# Editing a minibinder against a Duganella Rossmann-like protein

The binder covers two adjoining surfaces of an NAD(P)-binding Rossmann-like domain-containing protein from Duganella. One is an exposed strand edge ending in an acidic turn, and the other is a largely hydrophobic patch of leucines, prolines and alanines.

Target sequence, possibly a single domain of the protein: MNAISFHVAVVGASSAGLACAQLLRDCGGSVSMFDPAQGATILDIWHDEGWRLASREQGTSTGRHDALVLALPAMKAVELLEPLLPMTAMRAFTMAPSRDNCLWLPAVHVGLCGDWLCSGKVRDGALSGRALAARLLHDRATLTTSSSYN

Starting minibinder, 93 residues: SEEKRLAAIYWDEDEDGNIVRASAWVFKSQAELDAANKRMKELGIKDGYIEVELTEEEKEEIERLIQKLRKGTITKEERKKLKKLIEEKKKEQ

Modelled complex:
């Protein structure tokens, strides 16, 4: 196997997070799951040549991730993202509808999934999680650019 | 040459010019910065933005100050230091 693996942090072991993680792993991704039930309550995220995370229980993670998935209720996702973005940008971010049943920010490799993002009558977290994984995988080449080989 | 980090710094100010929110995004390449910058500007940067090269020491200090700002533990002196550091890097462009 000659493909360079990509690393994704999935925050939240909801049905959306689990479905997202499964599809990413099936397609060759390295996925780290963070959830309070596993002793990893994420308190902070930041971007430093990749995504870094800090948990209440374990402190700062040791690695950098090529992409970040927030599989959390809307309010908790906003709590993590709000410090990173201007206040007016959070309003614009939440007003950016996605017919893909998820929110994916390809330029910074951050995605949100959860049943609250589904546009149909049936709210399906797993559907949202798989939709986000598909969007991320579509952009896989940008996750593992030449800068990843340094 | 000295290893430097390419970064974009965004901030908001209150009516008195104090930084009340800030973030620093460190990138592997100019292409990544340009792509992210376009998207972040679309999300509504209000008061401040710079693209800069940071030494590791500058990056660590700016990240430290921003973390204290986020936690609400930043002192008035530290808030002024953060603004001064940003202004110094702005002049280096």
């Amino acid at each position: 196997m000659n493909a360079i693996s990509f690393h994704v942090a999935v925050v939240g072991a909801s049905s959306a997070g689990l479905a997202c993680a499964q599809l990413l792993r099936d397609c060759g991704g390295s996925v780290s799951m963070f959830d309070p039930a596993q002793g990893a309550t994420i308190l902070d995220i930041w971007h430093d040549e990749g995504w870094r995370l800090a948990s209440r229980e374990q402190g700062t993670s040791t690695g950098r991730h090529d992409a970040l998935v927030l599989a959390l209720p809307a309010m908790k996702a906003v709590e993590l993202l709000e410090p990173l973005l201007p206040m007016t940008a959070m309003r614009a971010f939440t007003m950016a509808p996605s017919r893909d049943n998820c929110l994916w920010l390809p330029a910074v490799h951050v995605g949100l999934c959860g049943d609250w993002l589904c546009s149909g009558k049936v709210r399906d977290g797993a559907l949202s999680g798989r939709a986000l994984a598909a969007r991320l995988l579509h952009d896989r080449a940008t996750l593992t650019t030449s800068s990843s080989y340094n | 040459s000295e290893e430097k980090r390419l970064a974009a710094i965004y901030w908001d100010e209150d009516e008195d010019g104090n930084i009340v929110r800030a973030s620093a995004w460190v990138f592997k390449s100019q292409a990544e910065l340009d792509a992210a910058n376009k998207r972040m500007k679309e999300l509504g940067i209000k008061d401040g933005y710079i693209e800069v090269e940071l030494t590791e020491e500058e990056k660590e200090e700016i990240e430290r100050l921003i973390q204290k700002l986020r936690k609400g533990t930043i002192t008035k002196e530290e808030r002024k230091k953060l603004k001064k550091l940003i202004e110094e890097k702005k002049k280096e462009q």

The binder's second strand pairs with the target backbone at His47 and Glu49. Its first helix lies against target Leu85, Pro86 and Ala89, while its second helix faces target Asp44 and Asp48. All structures and effects on binding here are computed predictions, not measurements. Each trial edits the best design so far, called the parent.

## Trial 1: Asp12Glu/Ser23Asp

Asp12Glu/Ser23Asp ranks far worse than the starting design, which remains the parent. Binder Ser23 rests against target Leu84 and hydrogen-bonds to its backbone, whereas binder Asp12 only grazes the target. The variant has no reliable pose. A carboxylate would plausibly suffer beside a leucine and backbone carbonyls, but the two edits are not separated.

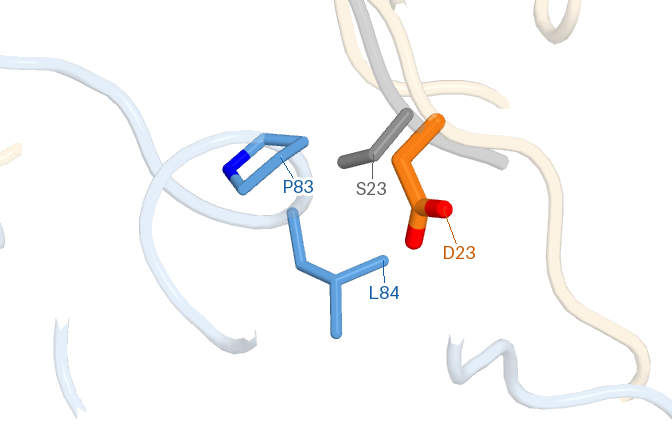
Ser23Asp is overlaid on the parent's pose, with the old side chain gray, the new one orange, and target Pro83 and Leu84 blue. Dashes in these pictures mark polar contacts in a single prediction; the discussion ignores those that don't recur across predictions.

## Trial 2: Phe27Leu

With Phe27Leu, the modelled interaction gets much weaker. Phe27, on the binder's second strand, lies against target His47, and the variant cannot be placed with confidence. Leucine is also hydrophobic, so the loss suggests that the histidine needs the reach or flat face of a ring.

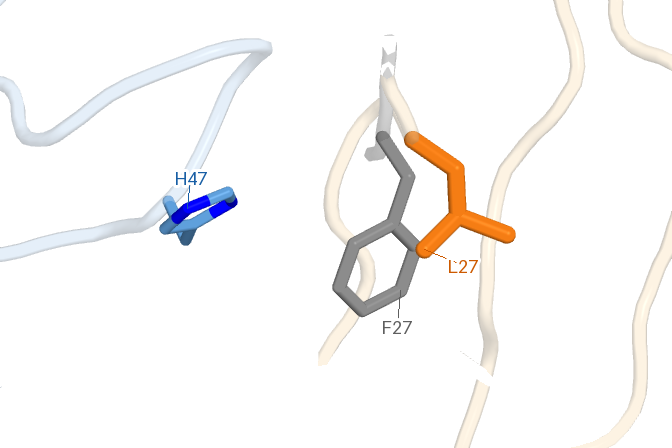
Phe27Leu is overlaid on the parent's pose beside target His47.

## Trial 3: Glu32Tyr/Met40Gly

Glu32Tyr/Met40Gly underperforms the parent in silico. In the binder's first helix, Glu32 makes no consistent contact, while Met40 covers target Leu85 and Pro86. Glycine removes that cover and tends to destabilize helices, making it the likelier cause, although the edits come together and the new pose is uncertain.

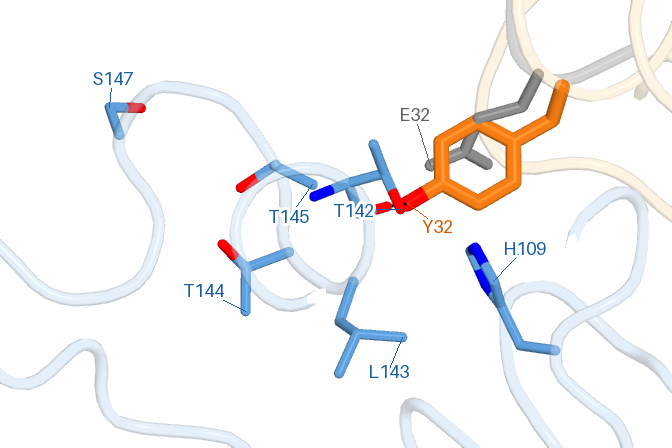
Glu32Tyr is shown with target His109, Thr142, Leu143, Thr144, Thr145 and Ser147.

## Trial 4: Arg21Met/Arg39Lys

Arg21Met/Arg39Lys ranks far below the parent. Binder Arg21 forms a salt bridge with target Glu82 and hydrogen-bonds to the backbone there and at Leu85. Methionine can do neither, and no dependable pose emerges. The edit at binder position 39 keeps the charge at a marginal contact, so it seems the milder change.

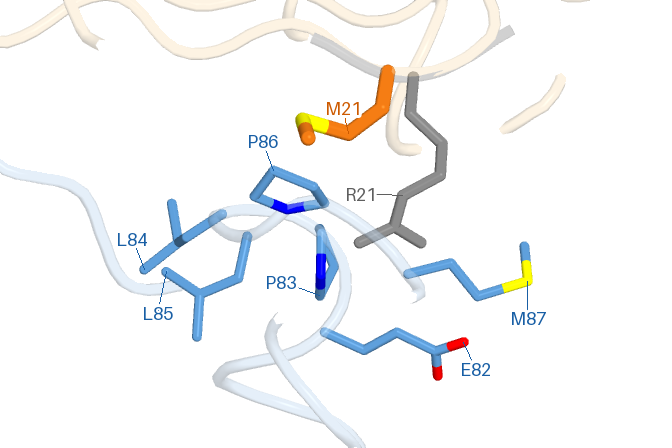
Arg21Met is overlaid on the parent's pose near target Glu82 through Met87.

## Trial 5: Asp12Pro/Lys59Ala

Asp12Pro/Lys59Ala makes the modelled interaction far weaker. Alanine removes the salt bridge from binder Lys59 to target Asp48, while proline removes a backbone hydrogen-bond donor from the binder's first strand and may distort it. Either could explain the drop, and the variant's placement is too uncertain to tell.

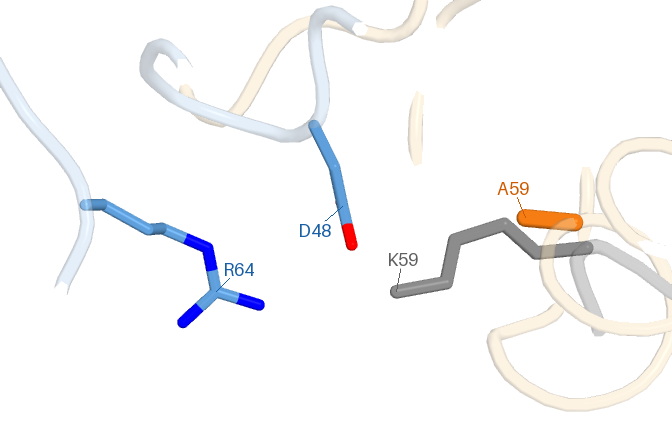
Lys59Ala is overlaid on the parent's pose with target Asp48 and Arg64.

## Trial 6: Arg21Asn

Arg21Asn underperforms the parent in silico by a wide margin. Asparagine can donate hydrogen bonds, but it is short and neutral, and the binder loses its well-defined pose. This single edit suggests that arginine's reach and charge toward target Glu82 matter, which also fits the methionine result.

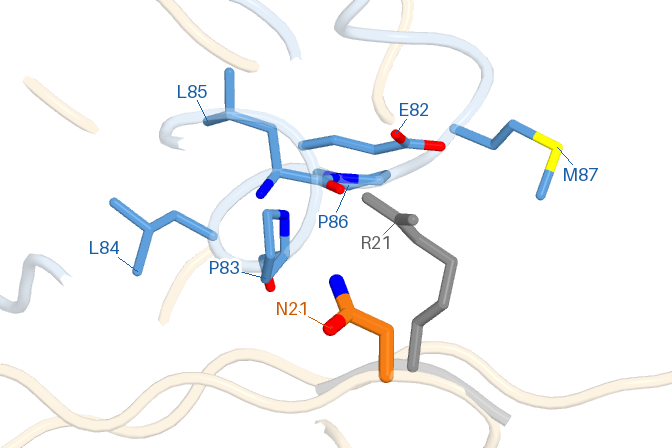
Arg21Asn is overlaid on the parent's pose alongside target Glu82 through Met87.

## Trial 7: Ala36Ile

Ala36Ile ranks worse than the parent. Binder Ala36 just brushes target Ala107 and Val108, and the variant gives no trustworthy contacts to compare. A bulky, beta-branched residue may crowd this spot or sit poorly in the helix.

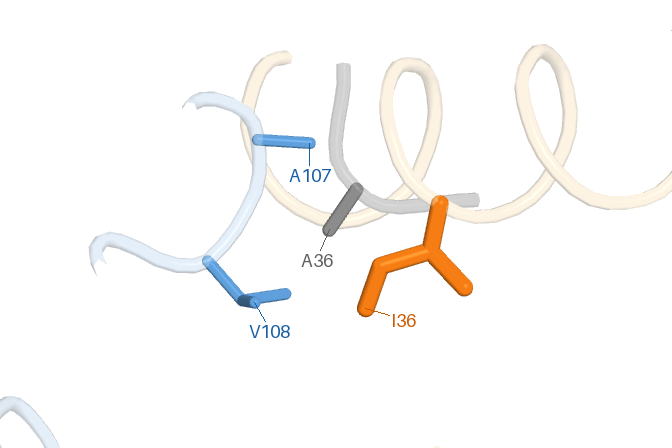
Ala36Ile is shown with target Ala107 and Val108.

## Trial 8: Arg39Phe

With Arg39Phe, the modelled interaction gets much stronger, and this variant becomes the parent. The arginine only skims target Leu105 and Ala107, whereas phenylalanine settles against both and against Val108. A ring probably suits this nonpolar patch because it buries surface without burying a charge. The gain comes despite a lost hydrogen bond from the backbone of binder Gly44 to target Thr88.

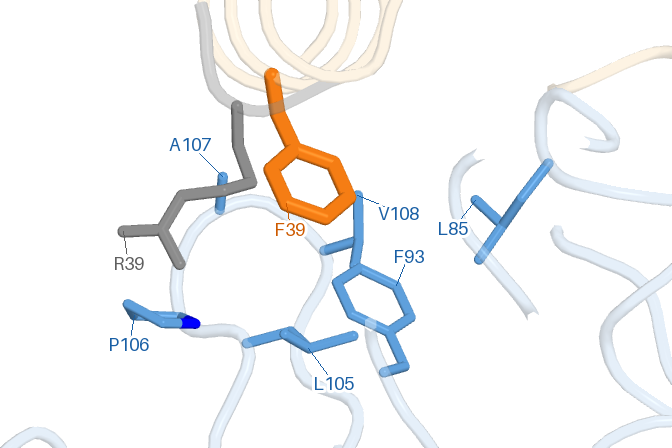
Arg39Phe is shown with target Leu85, Phe93 and Leu105 through Val108.

## Trial 9: Val26His/Ile45Tyr

Val26His/Ile45Tyr ranks worse than the new parent and is dropped. Binder His26 keeps valine's backbone pairing with target His47 and Glu49, and binder Tyr45 makes fuller contact with target Pro86. Binder Lys59 stops leaning on target Asp48, but the contacts do not clearly explain the result. Losing valine's preference for strands is one possibility.

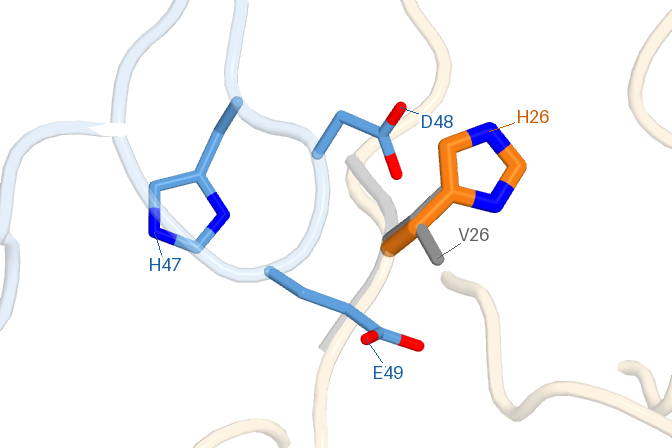
Val26His is shown with target His47, Asp48 and Glu49.

## Trial 10: Ala24Leu/Ile45Gly

Ala24Leu/Ile45Gly outperforms the parent in silico, and both edits carry forward. Neither position has more than a glancing contact before or after. Nearby, however, the backbone of binder Leu43 gains a hydrogen bond to target Thr88, and binder Lys46 now rests on target Leu85 and bonds to its backbone. Glycine may let the loop settle closer, though neither edit is tested alone. Binder Lys59 again loses its packing against target Asp48, so that loss is evidently tolerable.

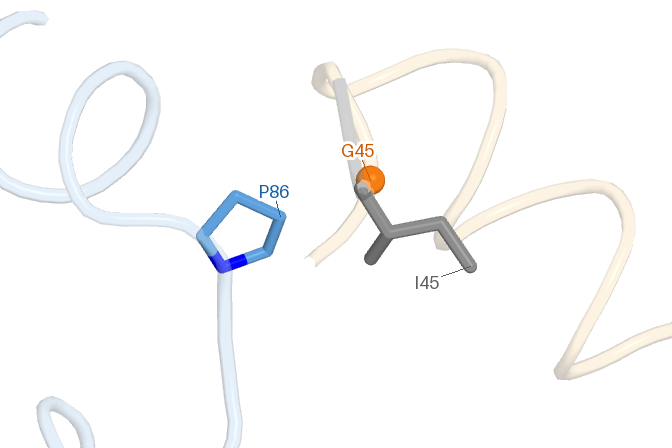
Ile45Gly is shown with target Pro86.

## Trial 11: Arg70Ile

Arg70Ile ranks about level with the parent and is not kept. Arg70, in the binder's second helix, forms a salt bridge with target Asp44 and hydrogen-bonds to the target backbone at Leu43 and Glu79. Isoleucine retains only the packing against target Pro83. The polar contacts may be worth little more than the water they displace.

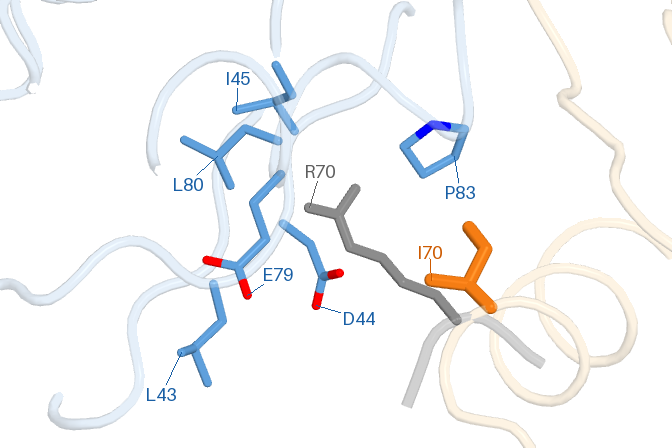
Arg70Ile is shown with target Leu43, Asp44, Ile45, Glu79, Leu80 and Pro83.

## Trial 12: Leu43Met/Glu63His

Leu43Met/Glu63His strengthens the modelled interaction and becomes the parent. Binder Met43 keeps leucine's contacts with target Pro86, Thr88 and Ala89 and also reaches Phe93. Binder His63 lies against target Trp46, replacing a negative charge that sits close to target Asp48. Binder Ser23 and Lys46 also gain hydrogen bonds to the target backbone. Fuller packing and relieved repulsion are both plausible causes, and neither edit can take sole credit.

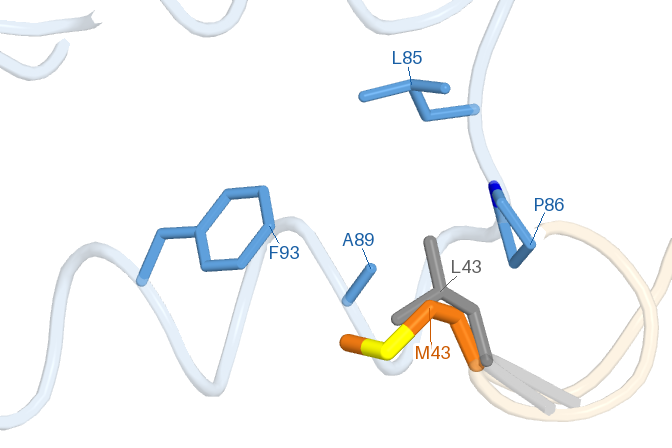
Leu43Met is shown with target Leu85, Pro86, Ala89 and Phe93.

## Trial 13: Arg70Gln

Arg70Gln leaves the modelled interaction essentially unchanged, so the parent stands. Like isoleucine, glutamine gives up the salt bridge and hydrogen bonds but still touches target Pro83. Such different replacements giving the same result suggest a permissive position.

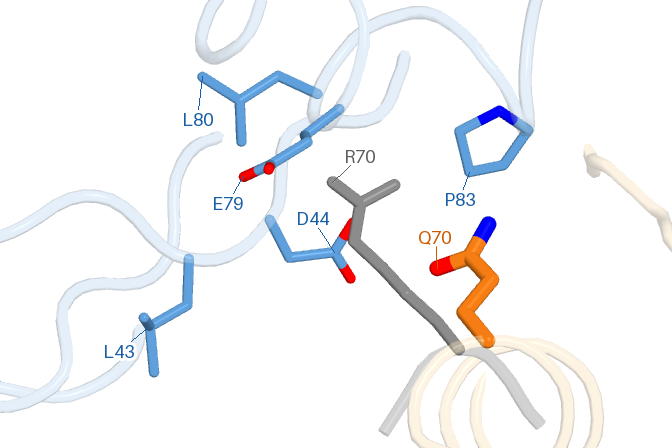
Arg70Gln is shown with target Leu43, Asp44, Glu79, Leu80 and Pro83.

## Trial 14: Val26Tyr

Val26Tyr underperforms the parent in silico and is set aside. The backbone pairing survives, but binder Trp25 loses its packing against target Leu85, as does binder Lys59 against target Asp48, a contact present again in this parent. A large ring may shift the strand and its neighbours, which would also fit the earlier histidine variant.

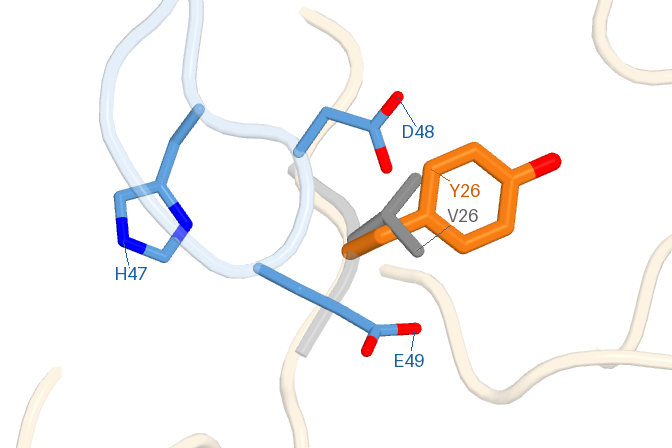
Val26Tyr is shown with target His47, Asp48 and Glu49.

## Trial 15: Arg5His/Arg70Lys

Arg5His/Arg70Lys ranks about the same as the parent, and neither edit is retained. Binder His5 hardly reaches target Glu49, so arginine's salt bridge there is lost, while binder Lys70 preserves the one to target Asp44. Unless the edits offset each other, the Glu49 salt bridge seems to add little.

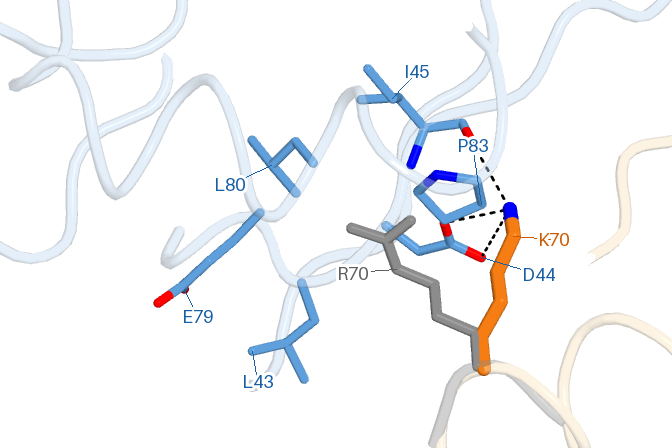
Arg70Lys is shown with target Leu43, Asp44, Ile45, Glu79, Leu80 and Pro83.

## Ala24Leu/Arg39Phe/Leu43Met/Ile45Gly/Glu63His

The best design overall comes from trial 12 and carries these five edits. It ranks far better than the start, and its interface is predicted with confidence.

Final sequence: SEEKRLAAIYWDEDEDGNIVRASLWVFKSQAELDAANKFMKEMGGKDGYIEVELTEEEKEEIHRLIQKLRKGTITKEERKKLKKLIEEKKKEQ

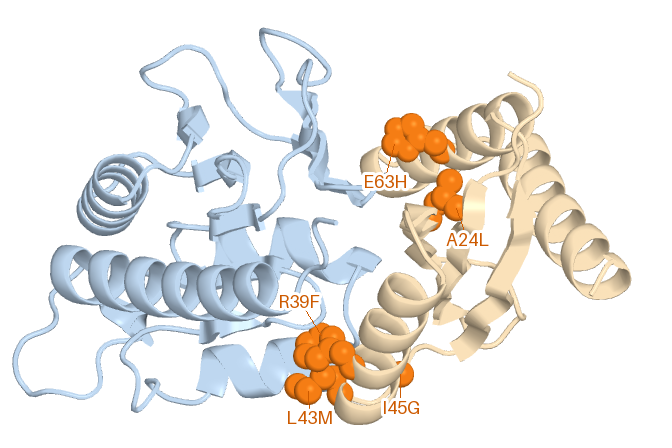
The final complex is shown with the target pale blue, the binder pale orange, and side chains that differ from the start as orange spheres.

## What this target wants from a binder

On the binder's first helix, the predictions favor nonpolar side chains. The clearest case is Phe39 against target Leu105, Ala107 and Val108. Binder Met40 and Met43 cover the patch around target Pro86, though their support comes from paired edits. The same caveat applies to binder Leu24 with Gly45, and to His63 in place of an acid near target Asp48.

Along the binder's second strand, the predictions favor a long, positive Arg21 for target Glu82, an aromatic Phe27 for target His47, and a compact Val26 where the backbones pair. Binder Trp25 sits centrally but is never edited. Binder position 70, and probably 5, can vary despite their salt bridges.

The predictions argue against methionine or asparagine at binder position 21, rings at 26, leucine at 27 and isoleucine in place of the small Ala36. With less certainty, they also discourage an acid in place of Ser23, glycine at 40, proline at 12 and removing the charge of Lys59.